Designing a nanobody against a RidA family protein

A glutamate on one of the target's helices sits where a nanobody's CDR2 loop meets a RidA family protein from Alphaproteobacteria. All structures and binding effects described here come from computation, and none has been measured.

Target sequence: MPPSSRPSSIRRLEPTGRLSQAVVWRGLVRISGQVAGERPPADIEAQTRLVLERLDTRLAEAGTDRLHLLSAEVFLADMADFAAMNRVWEAWIDPQAQPARITVQTPMTRPDWRVAVAAWAVLPER

Starting nanobody: QVQLQESGGGLVQAGGSLRLSCAASGSTSPSWLMGWYRQAPGKQREFVAISTLSLFANAGSVKGRFTISRDNAKNTVYLQMNSLEPEDTAVYYCNVAYPSSPYWGQGTQVTVSA

Numbering runs sequentially along each chain, with no antibody scheme. The glutamate is target E53, and the site also includes nearby helical and loop residues. Every edit is in the nanobody. Each candidate is built on and compared with the baseline, the best design so far.

1. What does T52S + L53F + S54R do to CDR2? T52 and S54 hydrogen-bond to target E53, while L53 only grazes it. The predicted effect is strongly negative, and no reliable binding pose emerges. Arginine might seem a natural partner for glutamate, but this snug spot may favor the original hydroxyl arrangement.

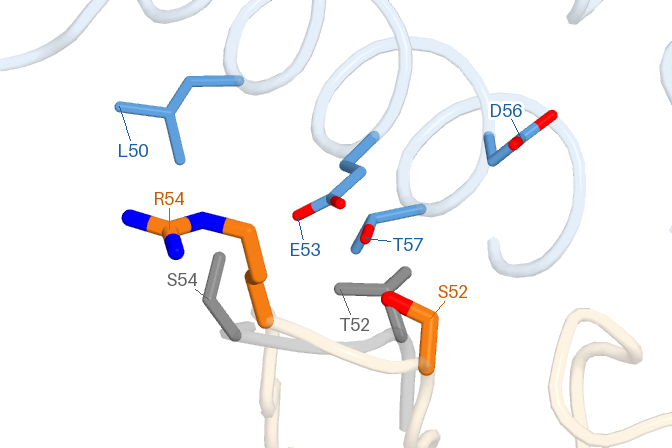
S54R and T52S near target L50, E53, D56 and T57, with old side chains gray, new ones orange and target residues blue. The close-ups each come from a single predicted structure, whose polar contacts are dashed; the discussion ignores those that don't recur across predictions.

2. How does S54I + P99L fare? S54 bonds to target E53, and P99 in CDR3 lightly brushes target R66, L67 and D94. The pair is expected to reduce affinity sharply, leaving the pose uncertain. Isoleucine has no hydroxyl to offer the glutamate, though losing the rigid proline could also matter.

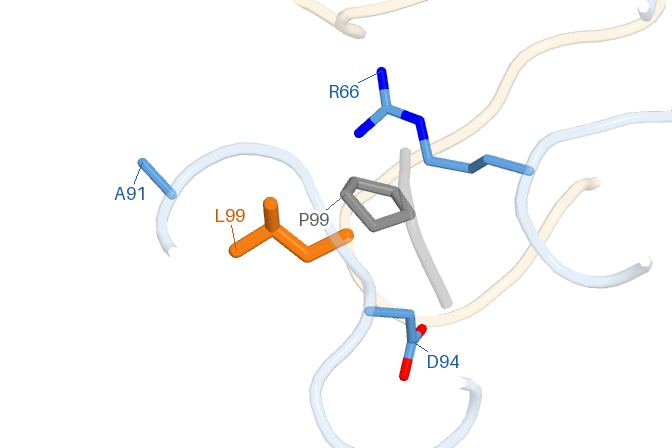
P99L with target R66, A91 and D94.

3. What about L33R + I50Y + P99V? L33 in CDR1 rests against target D56, I50 in CDR2 lies on target T57 and A60, and P99 makes only glancing contact. This candidate is predicted to destabilize the complex severely, with no dependable pose. Tyrosine may crowd the helix, but the three edits cannot be separated.

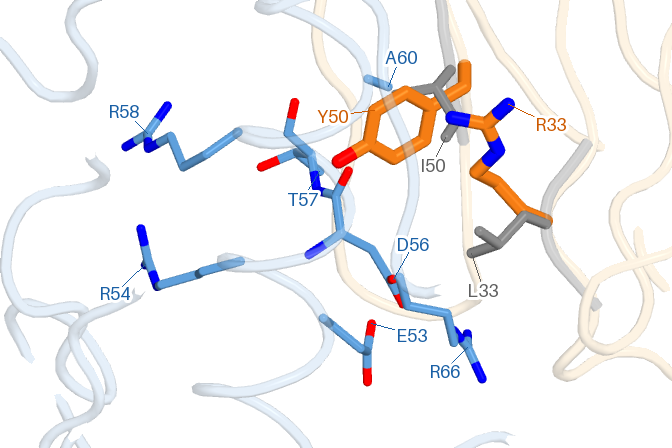
L33R and I50Y, laid onto the baseline pose, near target D56, T57 and A60.

4. Does T52S + L55D suit the site? T52 bonds to target E53, and L55 in CDR2 nestles against target L50, E53 and R54. The predicted effect is very negative, and the nanobody finds no convincing position. Aspartate probably gives up useful nonpolar contact while bringing negative charge toward the glutamate.

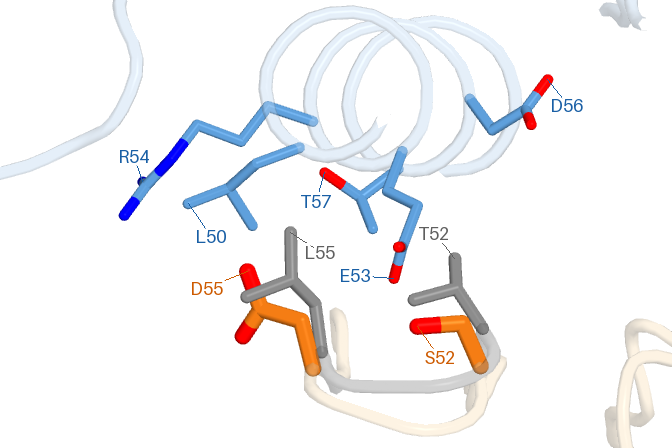
L55D and T52S, laid onto the baseline pose, near target L50, E53 and R54.

5. What follows from I50V + T52I? I50 covers target T57 and A60, and T52 both touches and bonds to target E53. A large drop in affinity is expected, with no trustworthy pose. Valine shortens the reach to the helix and isoleucine removes a hydroxyl, so either could be responsible.

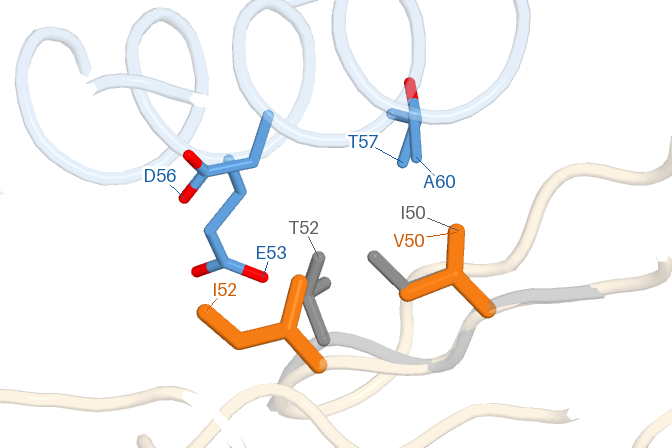
T52I and I50V, laid onto the baseline pose, near target E53, T57 and A60.

6. How does the complex respond to L33E + L53R? L33 lies against target D56, and L53 just reaches target E53. The edits are predicted to destabilize it greatly, and its arrangement becomes uncertain. A glutamate facing the target's aspartate could be repelled.

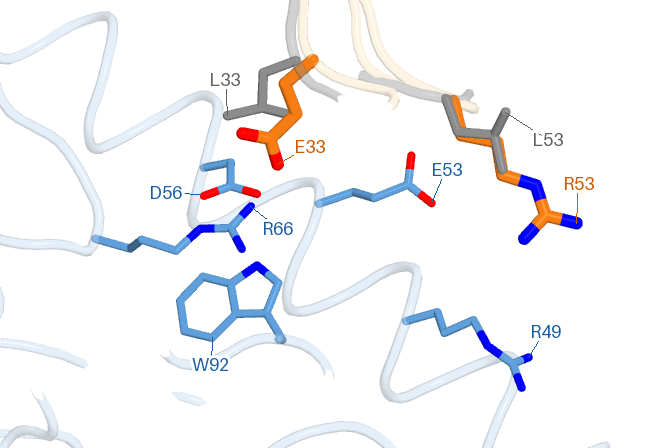
L33E and L53R, laid onto the baseline pose, near target E53, D56 and R66.

7. And the opposite charges, L33R + L53D? These replace the same leucines, beside target D56 and E53. The predicted effect is again strongly negative, without a credible pose. Neither charge arrangement is tolerated, which suggests that simple charge matching is a poor guide here.

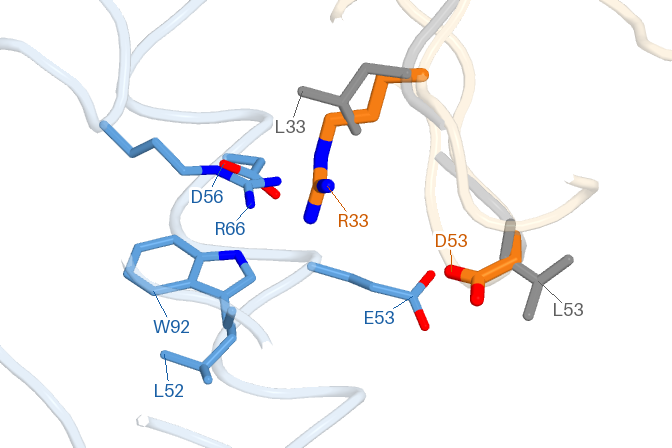
L33R and L53D, laid onto the baseline pose, near target E53, D56 and R66.

8. What comes of L33Y + S100R? L33 leans on target D56, and S100 in CDR3 skims target D94. The pair is expected to enhance affinity and becomes the baseline. Y33 keeps the packing on target D56 and adds a hydrogen bond, while R100 forms a salt bridge with target D94. Nanobody L53 now presses on target E53 and G60 gains a backbone bond to target E61, although I50 leaves target A60. Both new side chains plausibly help by reaching an aspartate with a suitable donor.

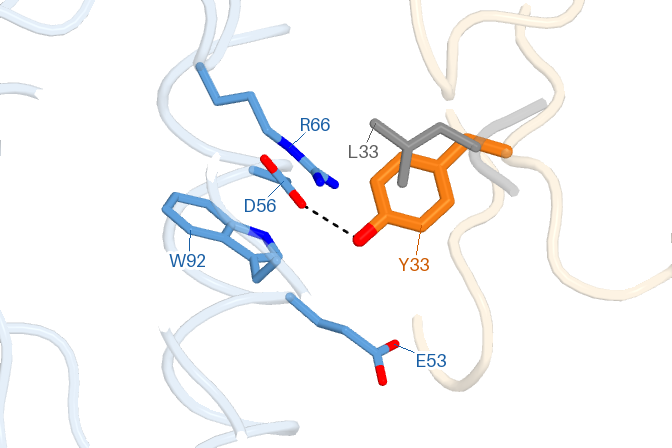
L33Y with target E53, D56, R66 and W92.

9. What does A97L + Y98R do in CDR3? A97 has no lasting target contact, and Y98 rests on target R66. The candidate is predicted to stabilize the complex, so both edits are carried forward. Neither new side chain holds a steady contact, but nanobody P99 and R100 now settle against target L67. The benefit may be indirect, through a change in how the loop sits.

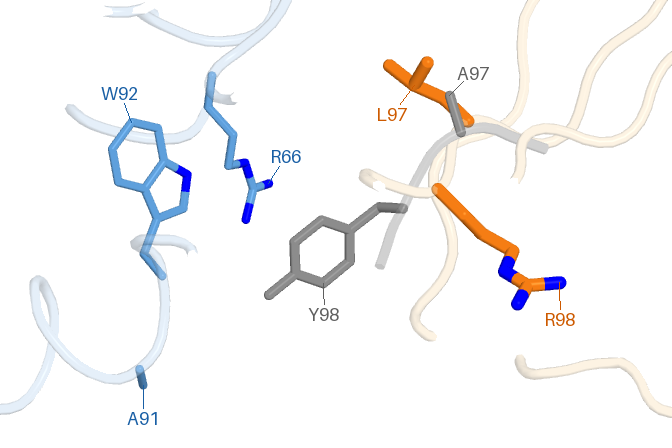
Y98R and A97L with target R66, A91 and W92.

10. Where does L53E + L55I lead? L53 touches target E53 and bonds to it through the backbone, while L55 contacts target L50, E53 and R54. The predicted effect is strongly negative. I55 keeps those partners and adds target T57. Nanobody E53 keeps the backbone bond but sits close to the like-charged target E53, and P99 and R100 lose target L67. Repulsion in this pose and looser CDR3 packing may both contribute.

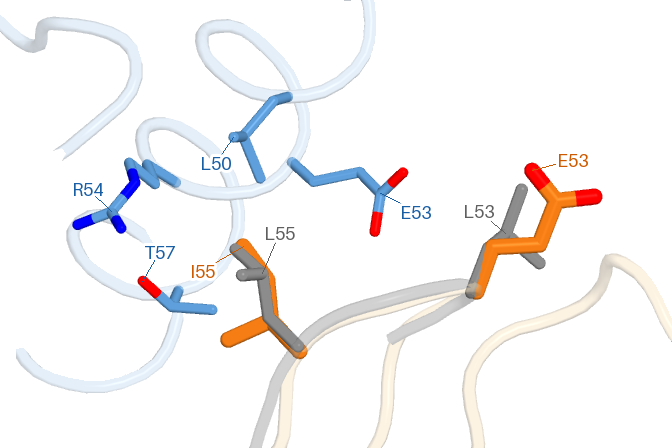
L55I and L53E with target L50, E53, R54 and T57.

11. What is the effect of Y33A + L55I + P102D? Y33 bonds to target D56, L55 lies against the helix around target R54, and P102 in CDR3 has no steady partner. Affinity is expected to fall steeply, and no reliable pose remains. Alanine cannot replace the tyrosine's ring or hydroxyl, though L55I, shared with the previous candidate, is also suspect.

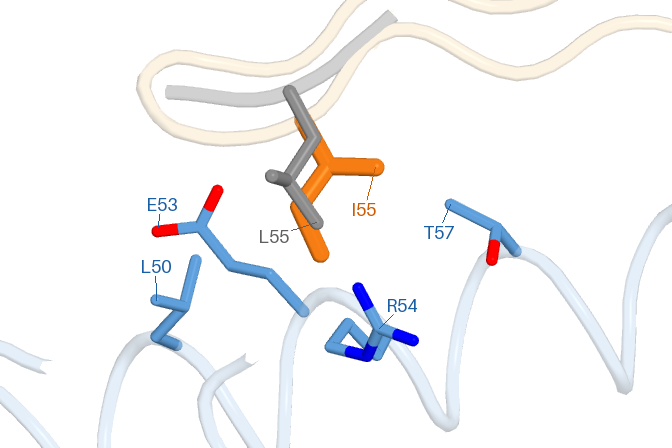
L55I, laid onto the baseline pose, with target L50, E53, R54 and T57.

12. How does T52A + S54N fare? Both original side chains hydrogen-bond to target E53. The edits are predicted to destabilize the complex badly, leaving its geometry unresolved. Alanine cannot make the threonine's side-chain bond, and asparagine may not compensate.

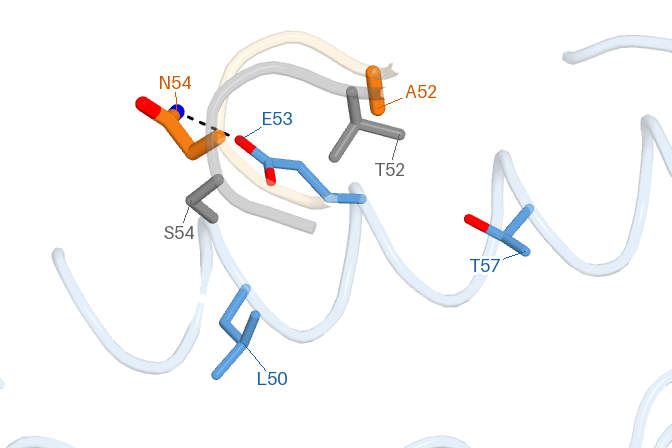
S54N and T52A with target L50, E53 and T57.

13. What happens with S54N + P99F? S54 bonds to target E53, and P99 sits against target L67. The predicted effect is negative, by a wide margin. N54 preserves the hydrogen bonding, but F99 only brushes target L67 and D94. Nanobody G60 loses backbone bonds to target E14 and E61, and R100 trades target L67 for Q96, while I50 regains target A60. Keeping hold of the glutamate apparently does not offset the disturbance elsewhere.

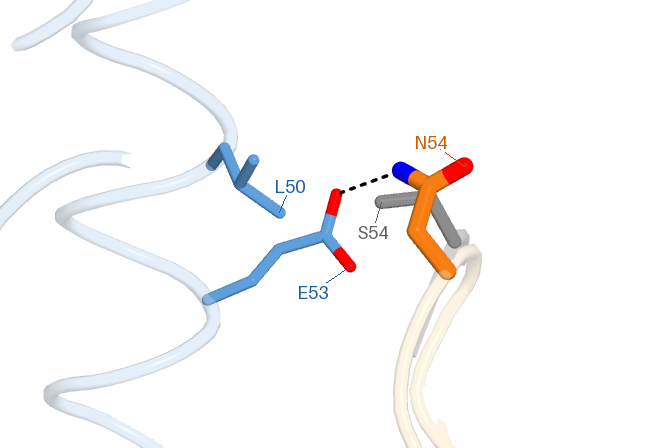
S54N with target L50 and E53.

14. What does I50Q + R100N bring? I50 rests on target T57, while R100 touches target L67 and forms a salt bridge with target D94. The pair is expected to reduce affinity greatly, and the pose becomes doubtful. Asparagine lacks arginine's reach and charge, and glutamine may suit the helix surface less well than isoleucine.

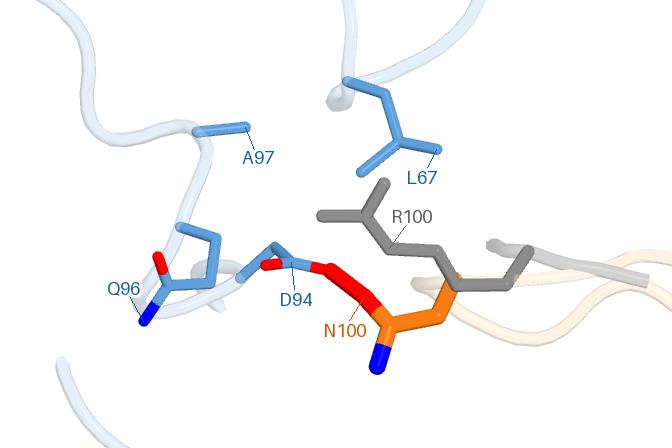
R100N with target L67, D94, Q96 and A97.

15. What about P30N + S31I + L53E? P30 and S31 in CDR1 have no steady target contact, while L53 touches target E53 and makes a backbone bond to it. The predicted effect is positive, and this becomes the baseline. The pose shifts, and although N30 and I31 still lack steady partners, nanobody W32 now lies against target R66, L67 and D94. Nanobody E53 retains the backbone bond without the close like-charge contact of candidate 10. The tryptophan's broad surface may outweigh the loss of the Y33 bond to target D56, the G60 bond to target E61 and the P99 contact with target L67.

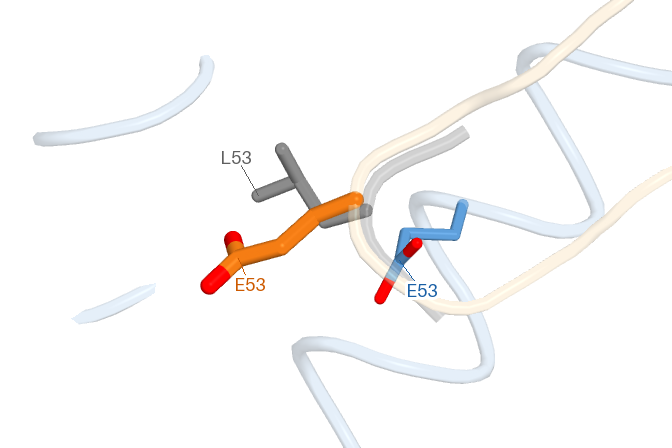
Nanobody edit L53E beside target E53.

16. How does A57S + P99G turn out? A57 in CDR2 touches target T57, and P99 grazes target D94. The candidate is predicted to destabilize the complex considerably. S57 keeps its contact and adds a hydrogen bond to target E61, while G99 has no steady partner. Nanobody I50, L97 and R100 gain packing, but W32 loses target L67 and D94, and Y37 loses its bond to the backbone of target A60. Glycine may loosen CDR3 enough to unsettle the neighboring tryptophan.

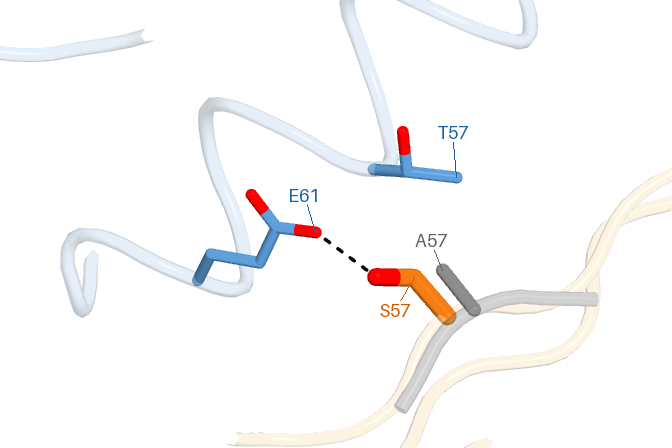
A57S with target T57 and E61.

The best design is candidate 15, carrying P30N + S31I + L33Y + L53E + A97L + Y98R + S100R. Its modelled interface is confident, and its predicted binding is far better than that of the starting nanobody.

Final nanobody: QVQLQESGGGLVQAGGSLRLSCAASGSTSNIWYMGWYRQAPGKQREFVAISTESLFANAGSVKGRFTISRDNAKNTVYLQMNSLEPEDTAVYYCNVLRPRSPYWGQGTQVTVSA

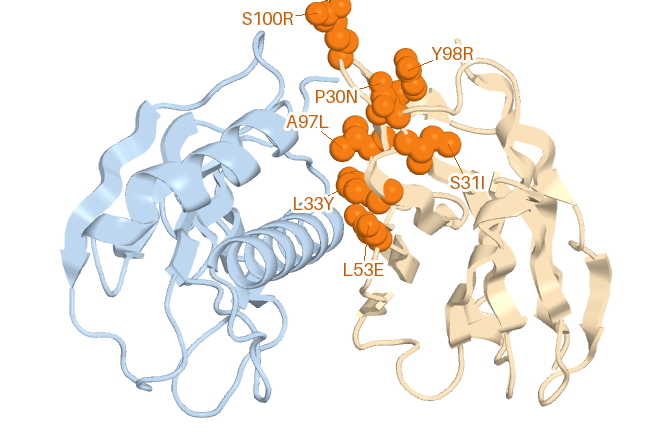
The whole final complex, with the target pale blue, the nanobody pale orange and side chains that differ from the start as orange spheres.

What does this target want? Because edits always came in groups, single-position preferences remain inferences. On the helix, the predictions favor small hydroxyl side chains, T52 and S54, bonding to target E53, supported by backbone bonds from nanobody positions 53 and 54. Around them they favor nonpolar packing: L55 on target L50, E53 and R54, and I50 and A57 on target T57. Aromatic residues extend the contact, with Y33 on target D56, framework F47 on target A60 and E61, and framework Y37 bonding to the backbone of target A60.

On the target's loops, the predictions favor broad packing surfaces, with W32 against target R66, L67 and D94 and L97 against target D65 and L67. Position 100 suits a long hydrogen-bond donor: R100 ends up bonding to target Q96 and, through a backbone bond, to target D94.

Every candidate that replaces I50, T52, S54, L55 or P99, or puts a charge at position 33, is predicted to bind much worse, so those changes are best avoided. Glutamate at nanobody position 53 appears acceptable when the pose keeps its charge clear of target E53.